Target, the Atg14 domain-containing protein from Bacillus: MIDVHCDSCSNPFYIRLQEQSHVKGVIETFFVCPHCGKRTTAAVTNHEVRKKIDELKTLRLEIGRADSEKEIDILRLKVDKLKAEIDEKMTDLKQRYGKR
Binder, the 92-residue minibinder from which the work began: MKLSKKEKEEIKESLEPDENGNLTIPINGDETKTLTKKELENPESVLKAAEKIEDAAIAYAYNKFGNEDKPYHAVDYKMDALIELGWKLRHQ

The site on the target had two parts. One was a largely apolar surface, formed by the first strand (Ile2 to Cys6), nearby residues such as Phe13, Ile15 and Leu17, and the strand residues Phe31 and Thr40 to Ala43. The other was helical and rich in charge, with Lys57, Arg60, Arg65, Arg76, Lys83 and Lys94 set among Leu61, Ile63, Ile72 and Met90. The starting binder met this site mainly with its third and fourth helices. Tyr62 lay against Val4 and Phe31, Trp87 against Ser68, Glu69 and Ile72, and Asp76 and Asp80 formed salt bridges with Arg60 and Lys83. All structures and binding effects described here were computed, not measured, and may be wrong. Each variant was built on the best design so far, called the template.

The first variant carried proline 71 to leucine, in the binder's fourth helix. What this mutation did to binding, by prediction, was to strengthen it. Pro71 had made no lasting contact with the target, whereas Leu71 lay against the target's Phe31. The side chain of the binder's Asn63 also gained a hydrogen bond to the backbone of His5. A plausible reason is that leucine offered Phe31 a larger, more flexible apolar partner. The variant became the template.

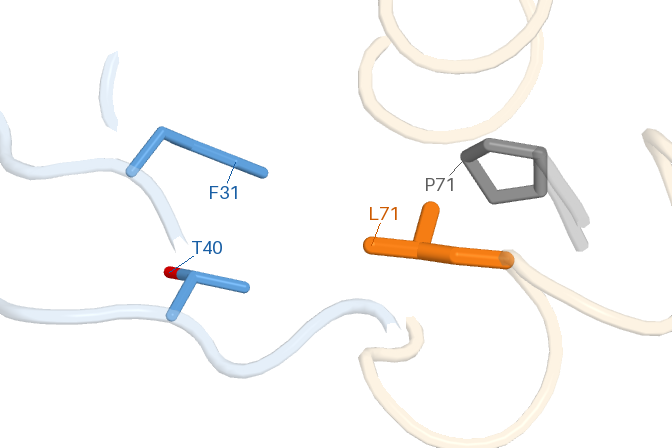
Close-up of proline 71 to leucine, with the old side chain in gray, the new one in orange and the target's Phe31 and Thr40 in blue. Only one of the repeated predictions is pictured each time, with dashes for its possible hydrogen bonds; a bond that most other predictions lack is treated as absent in the text.

The next mutation was asparagine 28 to isoleucine, in the binder's first strand. Modelled in complex with the target, the variant was seemingly no different as a binder. Both side chains only grazed the target's Ile2, so exchanging a polar group for an apolar one probably changed little at this edge. The template was kept.

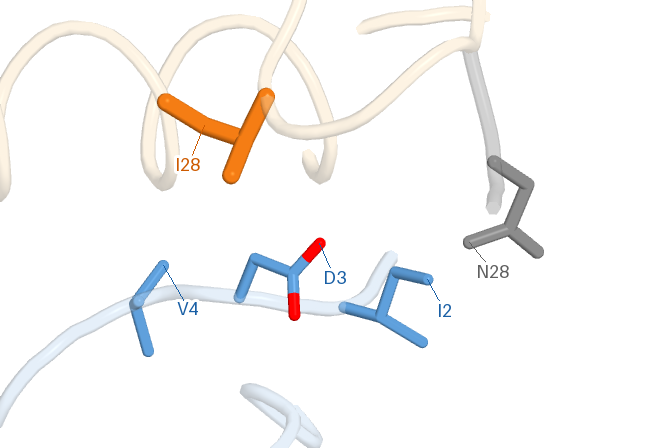
Close-up of asparagine 28 to isoleucine, with the old binder laid onto the new pose and the target's Ile2, Asp3 and Val4 drawn.

Four mutations were then combined: isoleucine 27 to valine, aspartate 69 to asparagine, tyrosine 72 to phenylalanine and arginine 90 to methionine. The outcome for this variant was simple to state: it was predicted to bind the target worse. Phe72 kept the contacts of Tyr72 with Ile86 and Met90, and residue 27 still only brushed Ile2. Asn69, however, had a hydrogen bond to Lys94 in place of a salt bridge, and Met90 of the binder lost the hydrogen bonds of Arg90 to the backbone of Gly64 and Ala66. The loss of charged and polar partners may explain the result, but the mutations were not separated. The template stood.

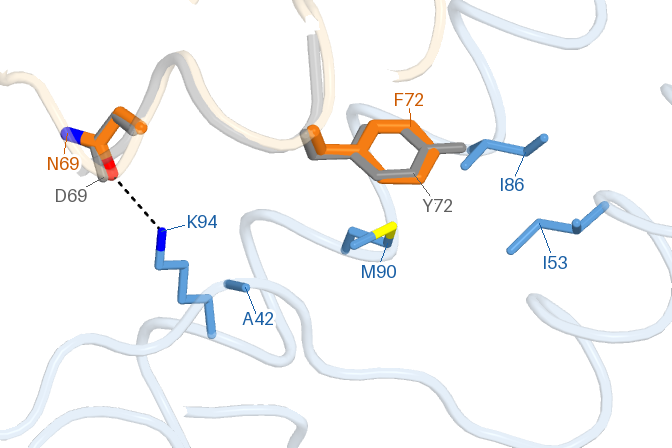
Close-up of tyrosine 72 to phenylalanine and aspartate 69 to asparagine, with the target's Ala42, Ile53, Ile86, Met90 and Lys94 drawn.

Leucine 71 to serine returned to the fourth-helix position opposite Phe31. The variant was predicted to show weaker binding than the template. Ser71 had no lasting contact with the target, and the hydrogen bonds from Tyr62 to the backbone of Asp7 and from Asn63 to that of His5 were lost as well. Serine was probably too small and polar to replace leucine beside Phe31. Leu71 was retained.

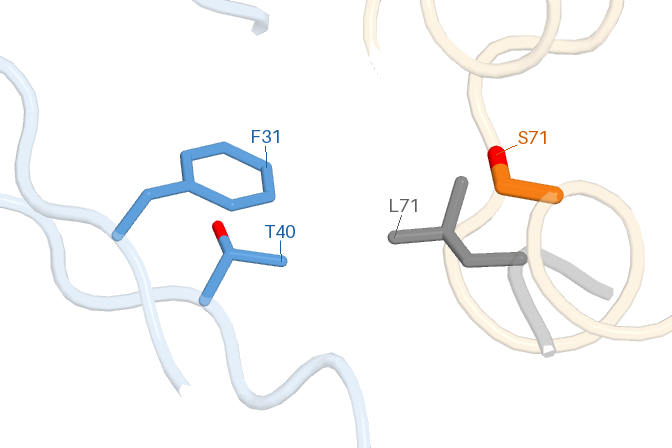
Close-up of leucine 71 to serine, with the target's Phe31 and Thr40 drawn.

Tyrosine 62 to phenylalanine altered the centre of the third helix. In this variant, predicted recognition of the target was intact. Tyr62 had packed against Val4, Cys6, Asp7 and Phe31 and had hydrogen-bonded to Asp7. Phe62 gave up those hydrogen bonds and the Cys6 contact but still lay against Val4, Asp7 and Phe31. This suggests that the aromatic ring mattered more than the hydroxyl. Tyr62 stayed in the template.

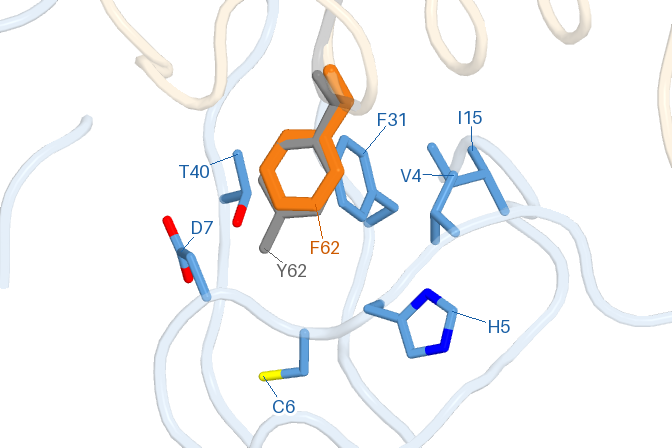
Close-up of tyrosine 62 to phenylalanine, with the target's Val4, His5, Cys6, Asp7, Ile15, Phe31 and Thr40 drawn.

The next variant joined glutamate 51 to tyrosine, alanine 56 to tryptophan, tyrosine 62 to asparagine and tryptophan 87 to phenylalanine. What the combination did to binding, by prediction, was to weaken it greatly. In the template, Glu51 formed a salt bridge with Lys57, Ala56 skirted Ile2, and Tyr62 held the Val4 and Phe31 surface. Trp87 packed against Gly64, Ser68, Glu69 and Ile72 and hydrogen-bonded to the backbone of Ala66. The model did not place the variant reliably, so no new contacts could be read and no single mutation could be blamed. The template was unchanged.

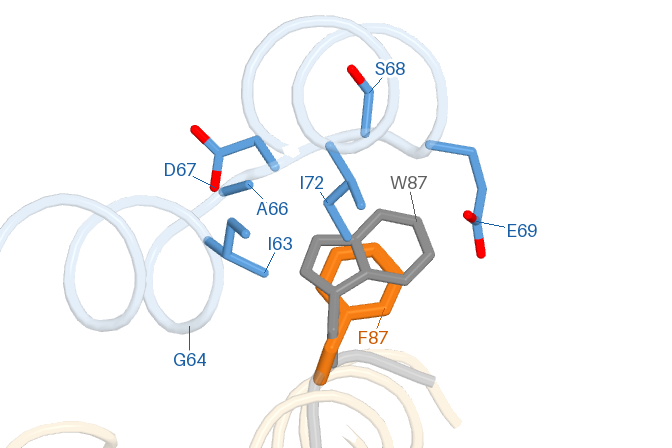
Close-up of tryptophan 87 to phenylalanine, with the target's Ile63, Gly64, Ala66, Asp67, Ser68, Glu69 and Ile72 drawn.

Aspartate 55 to isoleucine lay in the third helix, facing the target's Leu17. Modelled in complex with the target, the variant was seemingly a stronger binder. Both residues touched Leu17, but an apolar side chain probably suited that leucine better than a charged one. Elsewhere, Asn28 gained packing on Tyr14 and a hydrogen bond to the backbone of Ile15, while Glu51 lost its salt bridge with Lys57. Ile55 was carried forward in a new template.

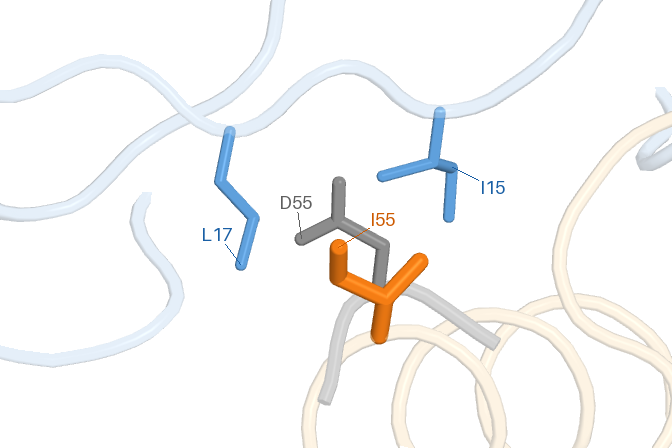
Close-up of aspartate 55 to isoleucine, with the target's Ile15 and Leu17 drawn.

Isoleucine 83 to valine trimmed a side chain in the fourth helix. Put plainly, the variant was predicted to bind the target worse. Ile83 had packed against Arg60 and Ile63, whereas Val83 reached only Ile63. The smaller side chain presumably covered less of the target, and new contacts from Leu47 to Arg60 and from Ile55 to Ile15 did not make up for it. The template kept Ile83.

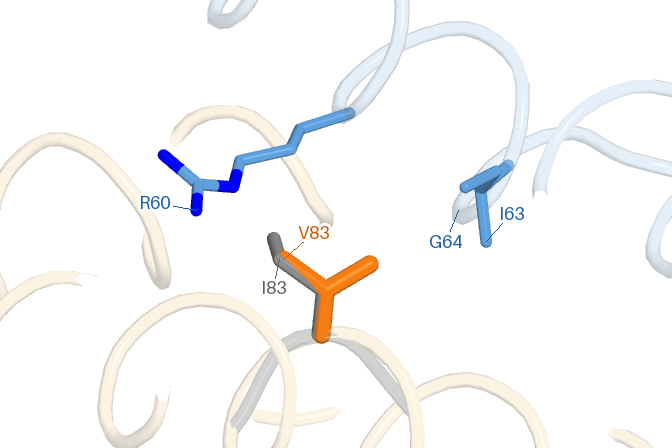
Close-up of isoleucine 83 to valine, with the target's Arg60, Ile63 and Gly64 drawn.

Proline 43 to lysine, glutamate 54 to arginine, glutamate 84 to proline and arginine 90 to glycine were tested together. The variant was predicted to show far weaker binding than the template. Lys43 kept Gly64 but lost Leu61, and Arg54 merely grazed Leu17. Pro84 could not form the salt bridge of Glu84 with Arg76, and Gly90 lost the hydrogen bonds of Arg90 to the backbone of Gly64 and Ala66. The salt bridge between Asp69 and Lys94 also disappeared. Lost charge pairing probably contributed, though the shares of the four mutations remained unknown. None was adopted.

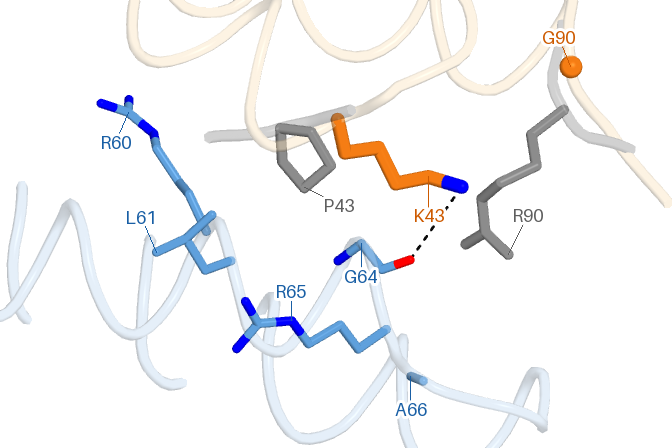
Close-up of proline 43 to lysine and arginine 90 to glycine, with the target's Arg60, Leu61, Gly64, Arg65 and Ala66 drawn.

Tyrosine 62 to asparagine was then examined alone. In this variant, predicted recognition of the target was poorer. Tyr62 had touched Val4, Cys6, Asp7, Phe13 and Phe31, with hydrogen bonds to Asp7, and Asn62 kept only Val4. A small polar side chain was probably a poor substitute for an aromatic ring here. Tyr62 remained.

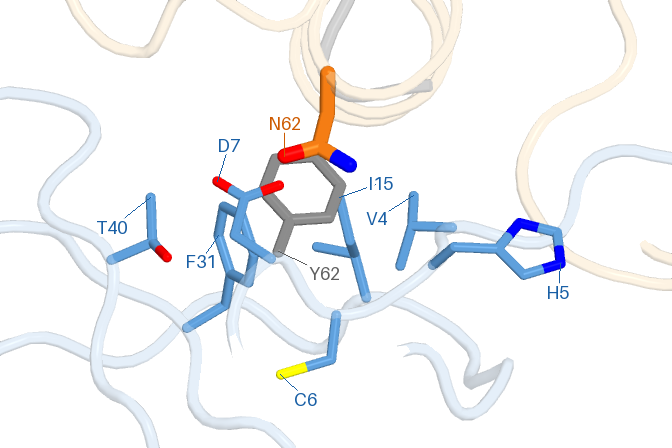
Close-up of tyrosine 62 to asparagine, with the target's Val4, His5, Cys6, Asp7, Ile15, Phe31 and Thr40 drawn.

Tyrosine 62 to phenylalanine was repeated on the newer template. What the mutation did to binding, by prediction, was to leave it as it was. Phe62 lost the hydrogen bonds to Asp7 and the contact with Cys6, but kept Val4, Asp7, Phe13 and Phe31 and added Thr40. Again the ring seemed to be enough without the hydroxyl. The template was not replaced.

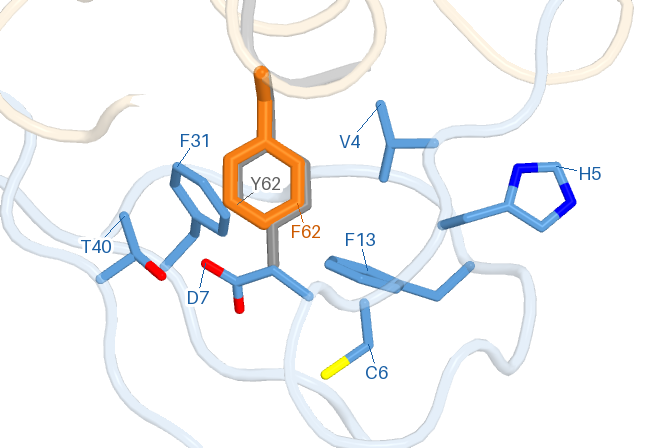
Close-up of tyrosine 62 to phenylalanine on the newer template, with the target's Val4, His5, Cys6, Asp7, Phe13, Phe31 and Thr40 drawn.

Leucine 71 to proline restored the starting residue in the fourth helix. Modelled in complex with the target, the variant was seemingly a much weaker binder. Pro71 lost the contact with Phe31, and Asn28 lost both its packing on Tyr14 and its hydrogen bond to the backbone of Ile15. The missing apolar contact at Phe31 offered a likely, if partial, reason. Leu71 was kept.

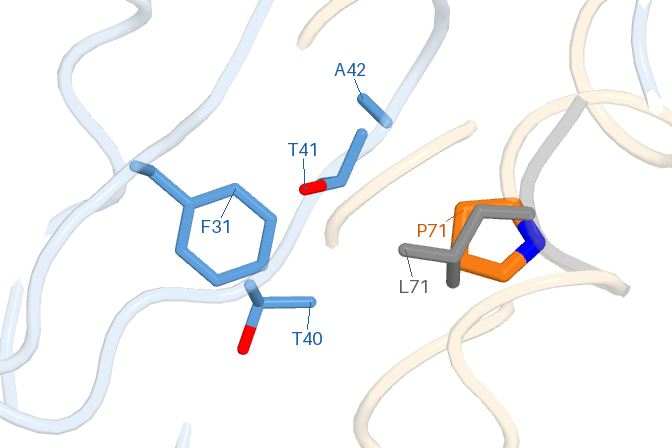
Close-up of leucine 71 to proline, with the target's Phe31, Thr40, Thr41 and Ala42 drawn.

Isoleucine 58 to glutamine placed an amide in the third helix, close to Leu17. In short, the variant was predicted to bind the target worse. Both side chains packed against Leu17, so the list of contacts did not itself account for the loss. The polarity of glutamine beside an apolar leucine was a reasonable suspect. Ile58 stayed.

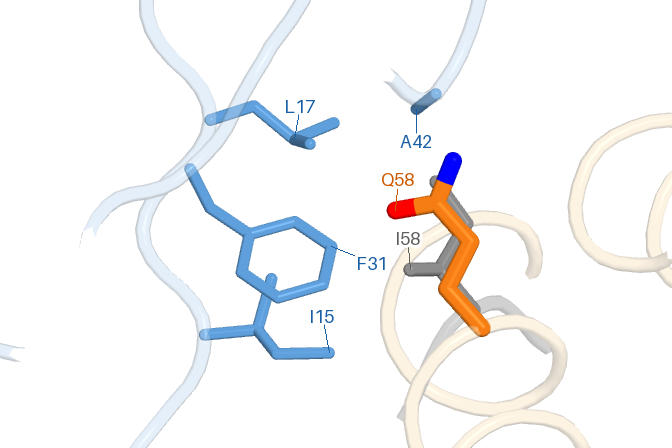
Close-up of isoleucine 58 to glutamine, with the target's Ile15, Leu17, Phe31 and Ala42 drawn.

Asparagine 63 to phenylalanine changed a third-helix residue beside the target's first strand. The variant was predicted to show binding on par with the template. Asn63 had packed on Val4 and hydrogen-bonded to the backbone of Asp3 and His5. Phe63 lost those bonds and only skimmed Ile2, Asp3 and Val4. The contacts did not explain why this cost nothing. Asn63 was retained.

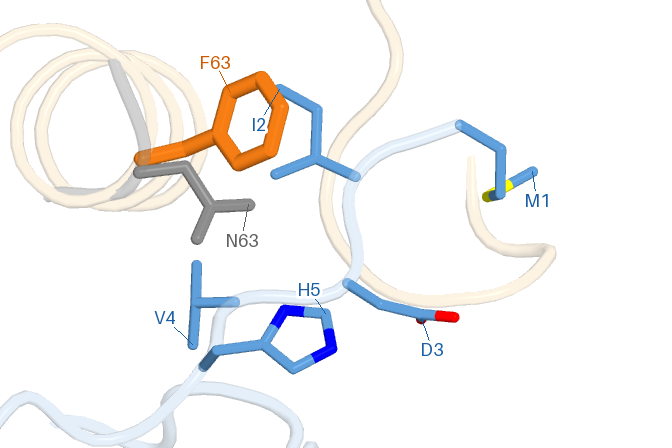
Close-up of asparagine 63 to phenylalanine, with the target's Met1, Ile2, Asp3, Val4 and His5 drawn.

Another variant combined leucine 47 to tyrosine, isoleucine 55 to valine, tyrosine 72 to alanine and aspartate 76 to asparagine. In it, predicted recognition of the target was far poorer. Tyr47 added Lys57 and Arg60 to the Leu61 contact, and Val55 touched Ile15 as well as Leu17. Ala72, however, lost Met90, and Asn76 had a hydrogen bond to Arg60 where Asp76 had formed a salt bridge. The lost aromatic ring and negative charge may have outweighed the gains, but the mutations were not tested singly. The template was unaltered.

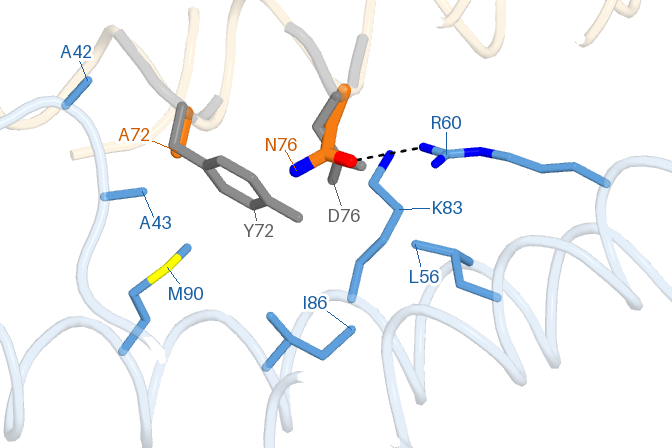
Close-up of aspartate 76 to asparagine and tyrosine 72 to alanine, with the target's Ala42, Ala43, Leu56, Arg60, Lys83, Ile86 and Met90 drawn.

Aspartate 30 to tyrosine, valine 46 to isoleucine, glutamate 54 to serine and tyrosine 62 to phenylalanine were introduced together. What they did to binding, by prediction, was to strengthen it. Tyr30, in a loop, packed against Met1, which Asp30 had not steadily touched in the template. Residues 46 and 54 had no lasting contact before or after. Phe62 kept all the packing of Tyr62 but not its hydrogen bonds, and had been neutral alone. An aromatic side chain beside Met1 may have helped, though no variant isolated it. All four mutations entered the new template.

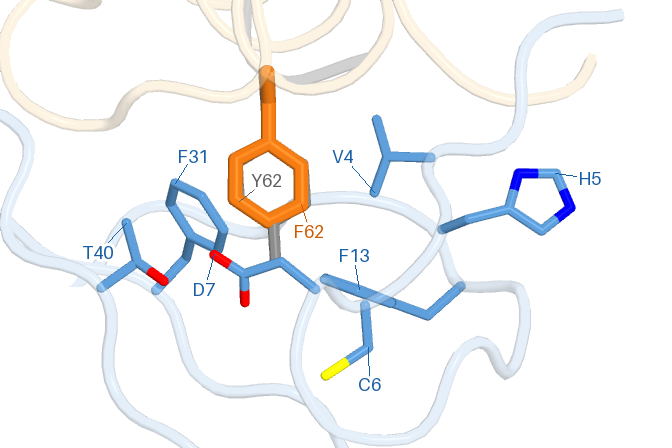
Close-up of tyrosine 62 to phenylalanine in the four-mutation variant, with the target's Val4, His5, Cys6, Asp7, Phe13, Phe31 and Thr40 drawn.

Proline 43 to alanine shortened a side chain in the third helix. Modelled in complex with the target, the variant was seemingly no different as a binder. Ala43 kept Leu61 but lost Gly64, and Glu44 no longer packed on Arg65. A small apolar residue was apparently sufficient here. Pro43 was kept.

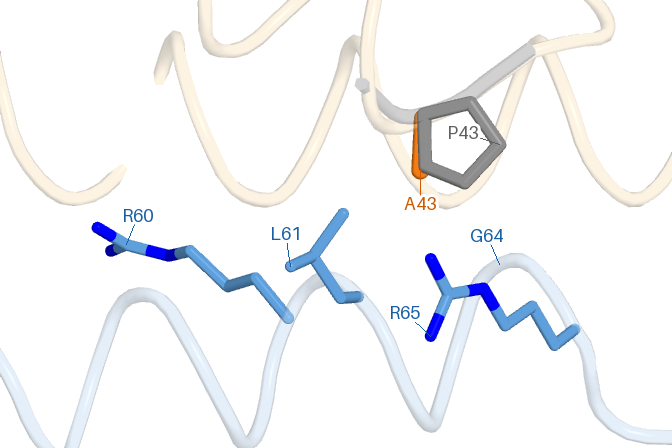
Close-up of proline 43 to alanine, with the target's Arg60, Leu61, Gly64 and Arg65 drawn.

The best design overall was therefore the template holding Tyr30, Ile46, Ser54, Ile55, Phe62 and Leu71, which was predicted to bind far better than the starting binder.

Best design: MKLSKKEKEEIKESLEPDENGNLTIPINGYETKTLTKKELENPESILKAAEKISIAAIAYAFNKFGNEDKLYHAVDYKMDALIELGWKLRHQ

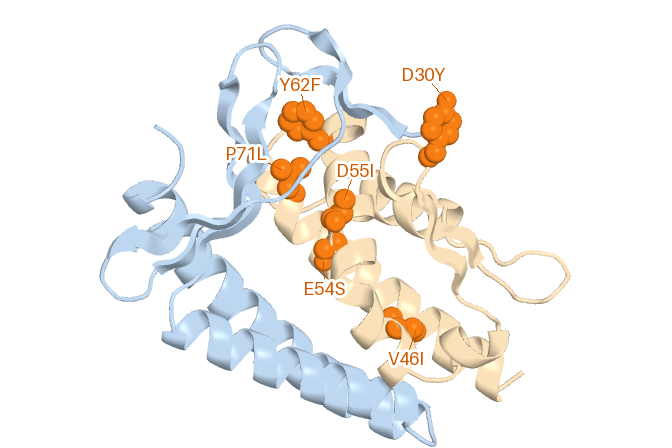
The whole complex of the best design, with the target in pale blue, the binder in pale orange and the side chains that differ from the start as orange spheres.

Taken together, the predictions favored a binder that met the two parts of this site differently. Against the apolar part, position 71 called for leucine beside Phe31, since both serine and proline were predicted to be worse. Position 62 called for an aromatic ring, with or without a hydroxyl, and not asparagine. Positions 55 and 58, near Leu17, favored isoleucine over aspartate and glutamine respectively, and position 83 favored isoleucine over the shorter valine. Positions 28, 43 and 63 tolerated the single changes tried.

Against the charged helices, the predictions favored keeping Asp69 near Lys94, Asp76 near Arg60 and Lys83, and Arg90 at the backbone of Gly64 and Ala66. That advice is less certain, because these residues changed only in company with others. The same doubt applies to Trp87, to an aromatic residue at position 72 and to the benefit of Tyr30 beside Met1. What the predictions advised against most clearly was placing small or polar side chains where the binder faced Phe31, and polar or charged ones beside Leu17.